Substitutions in a nanobody designed against a Bacteroides RHS repeat protein

The target was an RHS repeat-associated core domain-containing protein from Bacteroides, possibly a single domain of it.

Target sequence: MKNGKYLQQHLKYNYTYDDKGNVSQKEVLKWNEITKVFEKQYCLNITYNAQETSIEYTAWDNKTGAYSDSRAKAVYQTTNAGQGFNYLSYEWNKKENNWNLAKEHAILYGDNALMADK

Starting nanobody, numbered sequentially along the chain: QVKLEESGGGLVQAGGSLRLSCAASGSVSSIDEMGWFRQAPGKEREFVADINSIGGSTYYADSVKGRFTIYRDNYKNTVYLQMNSLKPEDTAVYYCNAPGLFTDAEYWGQGTQVTVSS

All structures and outcomes below came from a structure prediction model rather than from measurement, so real binding may differ.

The first mutant was Gly55Ser/Ser57Arg, in the nanobody's CDR2. Gly55 had only grazed the target's Tyr57 and Ala72, while Ser57 hydrogen-bonded to that same tyrosine. The pair was disfavored by the calculation, and the starting design remained the template. The model could not place this mutant reliably. A long arginine may have been a poor replacement for a short hydrogen-bonding serine, but the two substitutions could not be judged separately.

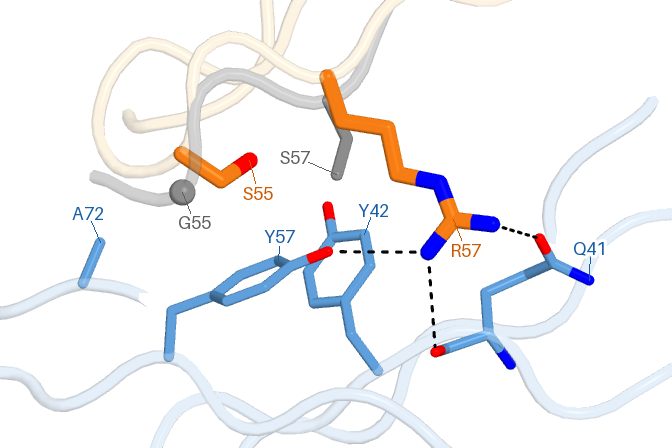
Gly55Ser/Ser57Arg near target Gln41, Tyr42, Tyr57 and Ala72, with old side chains in gray, new ones in orange and target residues in blue. Here and below, any dashes link polar atoms that lie close in one sampled model; the text goes by what most predictions agree on, which may be fewer bonds.

Leu101Tyr changed a CDR3 leucine that had lightly brushed target Tyr15, Lys26, Leu44 and Ile55. Predicted affinity fell, so it was dropped. Again no dependable binding mode emerged. A rigid ring with a polar tip was perhaps too bulky for the spot beside Leu44 and Ile55.

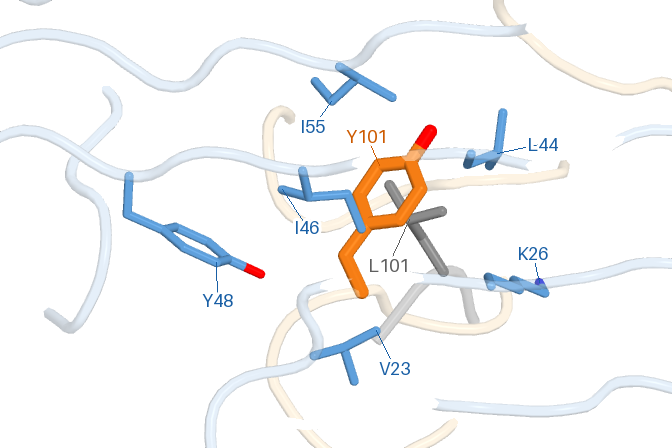
Leu101Tyr with target Val23, Lys26, Leu44, Ile46, Tyr48 and Ile55.

In CDR1, Asp32Thr replaced an aspartate resting against target Leu44. This mutant ranked worse and was set aside. Its position on the target was too uncertain to read contacts from, leaving it unclear whether the lost charge or the branched shape was responsible.

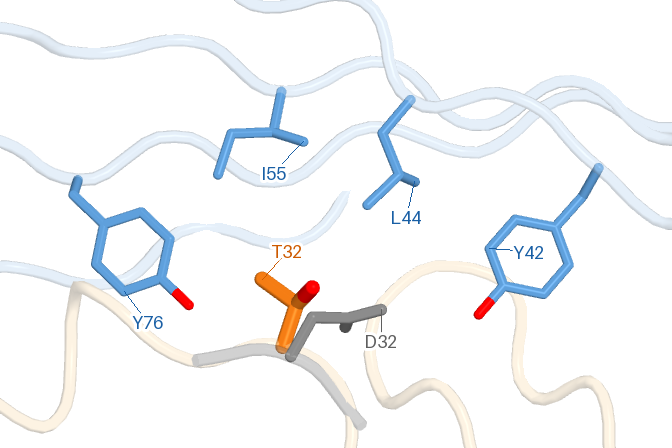
Asp32Thr with target Tyr42, Leu44, Ile55 and Tyr76.

Ser29Phe, also in CDR1, altered a serine that lay against target Tyr76. The ranking was essentially unchanged, and the template stayed. The phenylalanine touched the target's Tyr76 and Met115, and the nanobody shifted, gaining a salt bridge from its Glu33 to target Lys26 but losing the contact of its Asn74 with target Lys103. Gains and losses may simply have cancelled.

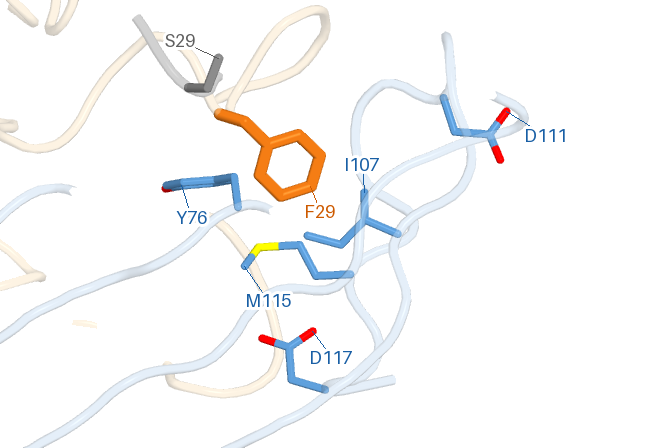
Ser29Phe with target Tyr76, Ile107, Asp111, Met115 and Asp117.

Ser29Tyr was tried on the same serine, still in contact with target Tyr76. It was expected to be a stronger binder and became the template. With the nanobody again shifting, the tyrosine nestled among target Tyr76, Phe85, Tyr87, Ile107 and Asn112, made a backbone hydrogen bond to Tyr76 and hydrogen-bonded to His105. Since phenylalanine had brought no gain, the hydroxyl probably helped seat the ring in this largely aromatic patch.

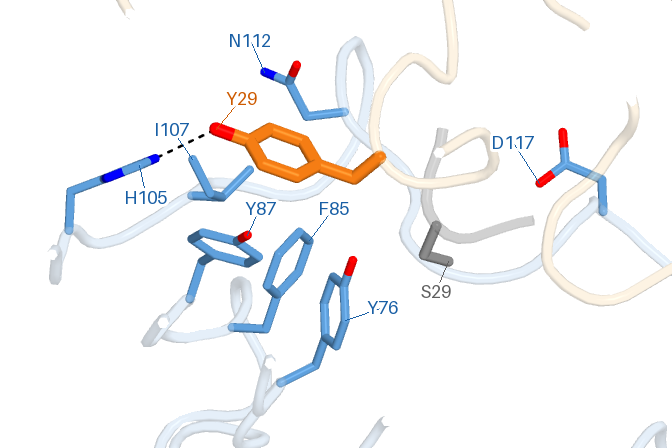
Ser29Tyr with target Tyr76, Phe85, Tyr87, His105, Ile107, Asn112 and Asp117.

Next came Asp104Leu in CDR3, where the aspartate leaned on target Tyr15. Predicted affinity hardly moved, and the substitution was not kept. Leucine made the same contact. Elsewhere, the nanobody's Asp32 gained a salt bridge to target Lys26, while its Leu101 lost touch with target Ile55. Position 104 seemed to care little whether its side chain was charged or greasy.

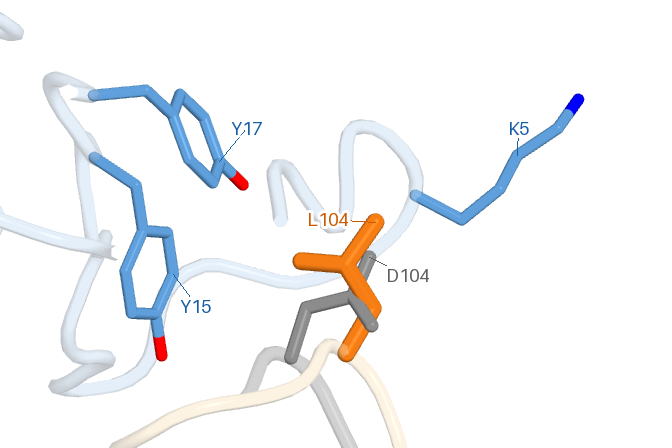
Asp104Leu with target Lys5, Tyr15 and Tyr17.

Leu101Ile swapped the CDR3 leucine, which in this template sat against target Ile55, for its isomer. The calculation favored it, and it was carried forward. Isoleucine kept the Ile55 contact, and the differences appeared farther away: nanobody Asp50 formed a salt bridge with target Lys30, and nanobody Tyr59 traded contacts with target Gln41 and Tyr42 for a hydrogen bond to the backbone of Trp31. Branching close to the backbone restricts a residue's motion and may have steadied the loop, though the local contacts did not explain the gain.

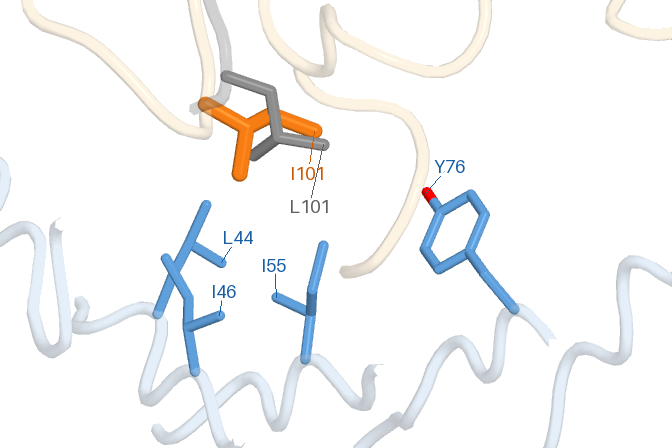
Leu101Ile with target Leu44, Ile46, Ile55 and Tyr76.

Ile101Met/Asp104Gly changed that isoleucine, still against target Ile55, along with an aspartate that now only skimmed target Met1, Tyr15 and Tyr17. The mutant ranked worse, leaving the template as it was. Methionine reached target Leu44 as well as Ile55, and glycine made no lasting contact. The nanobody lost its Asp50 salt bridge and the backbone hydrogen bond from its Gly100 to target Lys26. Both new residues are more flexible and could have loosened CDR3, but neither could be singled out.

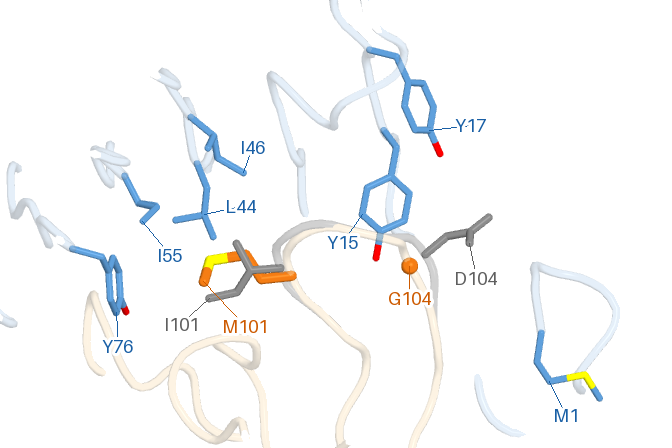
Ile101Met/Asp104Gly with target Met1, Tyr15, Tyr17, Leu44, Ile46, Ile55 and Tyr76.

Gly100Leu/Phe102Leu altered the residues on either side of the nanobody's Ile101. Gly100 had a backbone hydrogen bond to target Lys26, and Phe102 lay across target Ile46, Tyr48, Ile55, Leu114 and Met115. Predicted affinity rose, and both substitutions entered the template. Leu100 kept the backbone bond, while Leu102 touched only Ile46. The nanobody moved, its Ser27 gaining a hydrogen bond to target Asp111 and its Asp32 a salt bridge to target Lys26, although its Glu33 let go of target Tyr13. A smaller residue at 102, a less flexible one at 100, or both may have allowed a better overall fit despite the reduced local contact.

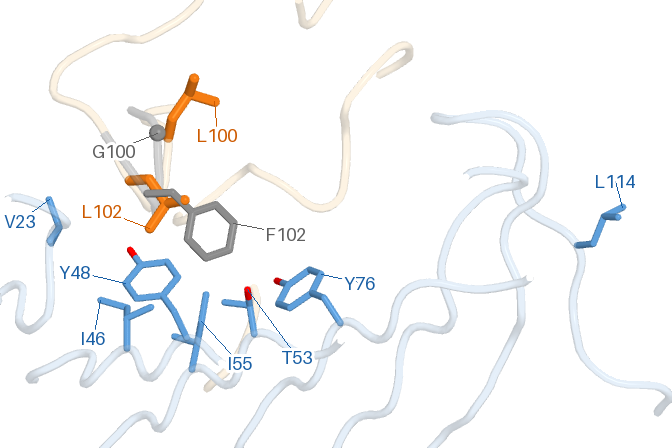
Gly100Leu/Phe102Leu with target Val23, Ile46, Tyr48, Thr53, Ile55, Tyr76 and Leu114.

Tyr29Ser restored the original CDR1 residue. The tyrosine had been touching target Phe85, Tyr87 and His105, with a hydrogen bond to His105 and a backbone one to Tyr76. The reversion was expected to be a weaker binder, so tyrosine stayed. Serine touched target Tyr76 and hydrogen-bonded to Asp111, while the nanobody's Ser27 lost its own bond to that aspartate. A hydroxyl without the ring apparently could not fill the aromatic patch.

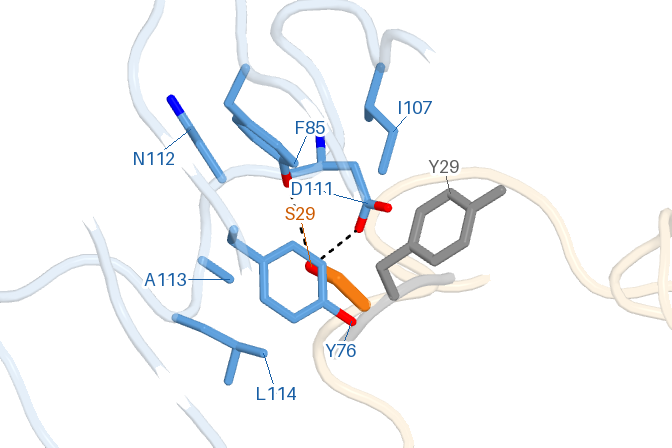
Tyr29Ser with target Tyr76, Phe85, Ile107, Asp111, Asn112, Ala113 and Leu114.

Leu102Glu put an acid in place of the CDR3 leucine that contacted target Ile46. Predicted affinity fell sharply, and the template was retained. Glutamate made only glancing contact with target Val23 and Tyr48. The nanobody shifted, and its Tyr29 lost both the backbone bond to target Tyr76 and the contact with Tyr87. A charge is costly to bury against nonpolar side chains, which probably disturbed the fit as far away as CDR1.

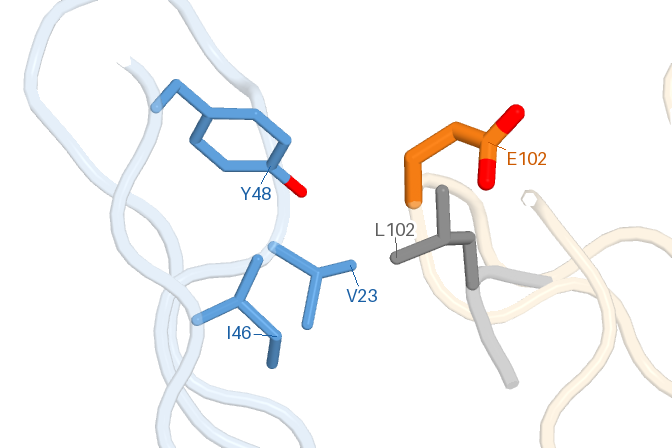
Leu102Glu with target Val23, Ile46 and Tyr48.

With Leu100Gln, the nanobody residue being replaced had met the target only through a backbone hydrogen bond to Lys26. The calculation strongly disfavored this mutant, and it was discarded. That bond survived, but the nanobody's Asp32 lost its salt bridge to target Lys26 and its hydrogen bond to Tyr42. Direct contacts at position 100 did not account for so large a drop, and leucine may instead have supported the nanobody's own loops.

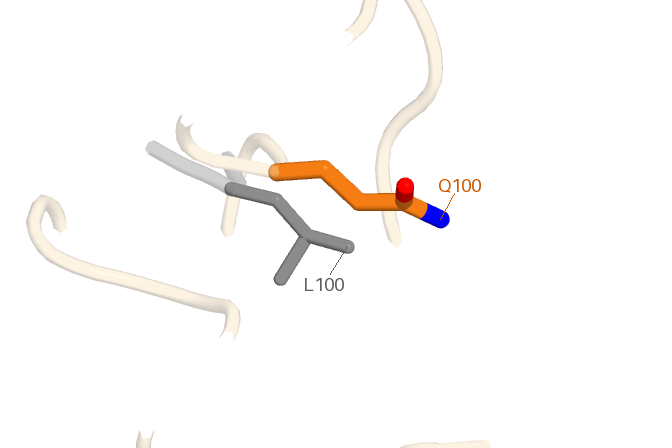
Leu100Gln, with no target residue close enough to be drawn.

Glu33Pro changed a CDR1 glutamate that formed a salt bridge with target Lys30 and both touched and hydrogen-bonded to Tyr42. It ranked far worse and went no further. The model found no convincing placement for it. Proline can make neither polar interaction and also constrains the backbone, so lost bonds and a distorted loop were both plausible causes.

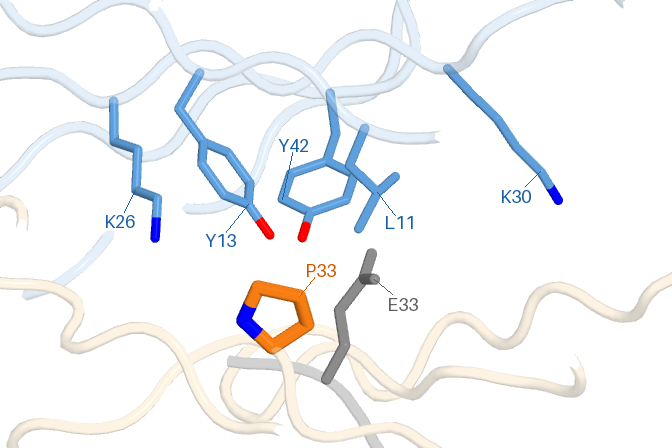
Glu33Pro with target Leu11, Tyr13, Lys26, Lys30 and Tyr42.

Ile101Leu/Leu102Phe returned two CDR3 positions to their starting residues, replacing side chains that touched target Ile55 and Ile46, respectively. The result was expected to be a much weaker binder, and the template stood. Leucine kept the Ile55 contact, and phenylalanine spread over target Ile46, Tyr48, Thr53 and Ile55. However, the nanobody shifted, its Ser27 losing target Asp111 and its Tyr29 losing Tyr87 and the backbone bond to Tyr76. Broader contact in CDR3 seemed to come at the expense of CDR1, though the share of each substitution was unknown.

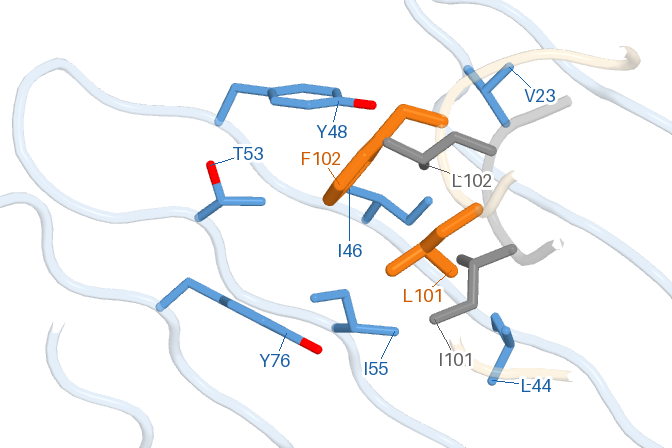
Ile101Leu/Leu102Phe with target Val23, Leu44, Ile46, Tyr48, Thr53, Ile55 and Tyr76.

Gly55Ala added a methyl group to the CDR2 glycine, which had been in only faint contact with target Tyr57 and Ala72. This mutant ranked better and became the template. Alanine settled against the target's Tyr57, while the neighboring nanobody Ile54 lost contact with it, and nanobody Ile101 reached target Leu114. The methyl likely filled a small gap beside the ring. Serine had been tried here only together with Ser57Arg, so its own effect remained unknown.

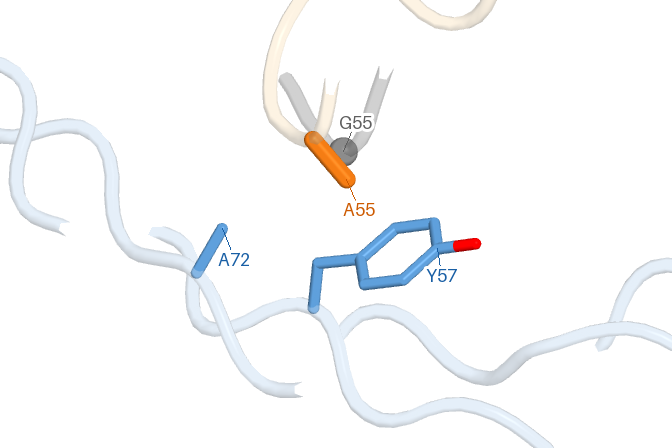
Gly55Ala with target Tyr57 and Ala72.

Tyr29Ile replaced the CDR1 tyrosine, which now lay against target Phe85, Tyr87 and Ile107 and kept its backbone bond to Tyr76. Predicted affinity dropped steeply, and tyrosine was retained. Isoleucine preserved the backbone bond and touched target Tyr76 and Phe85, but did not reach Tyr87 or Ile107. The nanobody's Ile101 also lost its backbone bond to target Lys26. Taken with the phenylalanine and serine results, this suggested that the site needed tyrosine's combination of ring and polar tip.

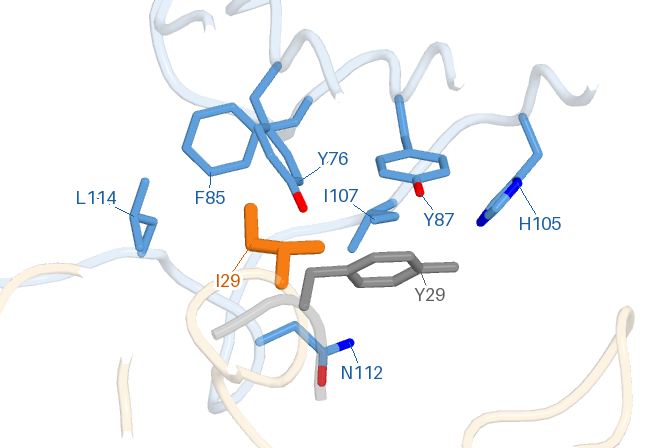
Tyr29Ile with target Tyr76, Phe85, Tyr87, His105, Ile107, Asn112 and Leu114.

The best design overall was Ser29Tyr/Gly55Ala/Gly100Leu/Leu101Ile/Phe102Leu. It ranked far better than the starting nanobody, and its interface was predicted with confidence.

Final sequence: QVKLEESGGGLVQAGGSLRLSCAASGSVYSIDEMGWFRQAPGKEREFVADINSIAGSTYYADSVKGRFTIYRDNYKNTVYLQMNSLKPEDTAVYYCNAPLILTDAEYWGQGTQVTVSS

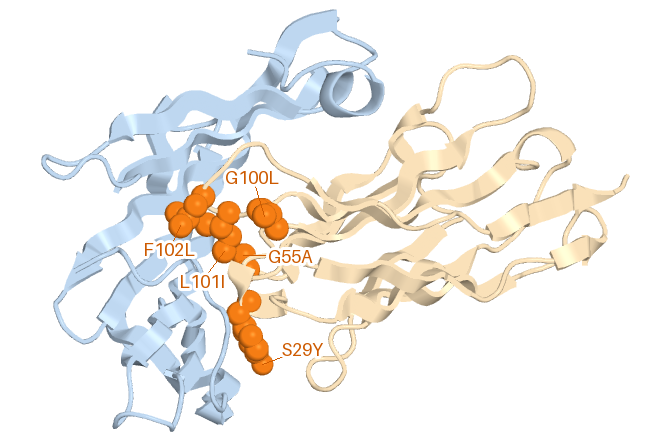
The whole final complex, with the target in pale blue, the nanobody in pale orange and side chains that differ from the start as orange spheres.

For this target, the predictions favored a tyrosine at nanobody position 29, set against the target's Phe85, Tyr87 and Ile107. They favored keeping the nanobody's acids Asp32 and Glu33, which in the final model paired with target Lys26 and Lys30 and hydrogen-bonded to Tyr42, with nanobody Asp50 also meeting Lys30. In CDR2, a small alanine at 55 suited the target's Tyr57, alongside a hydrogen bond from the nanobody's Ser57. In CDR3, the preference was for aliphatic Leu100, Ile101 and Leu102, with the backbone engaging target Lys26 and the latter two side chains covering target Ile55 and Leu114. Position 104 appeared more tolerant.

The calculation disfavored serine or isoleucine at nanobody position 29, threonine at 32, proline at 33, glutamine at 100, tyrosine at 101 and a negative charge at 102. More contact at a single residue was not enough, and the favored designs tended to be those that let CDR1 and CDR3 sit well on the target at the same time.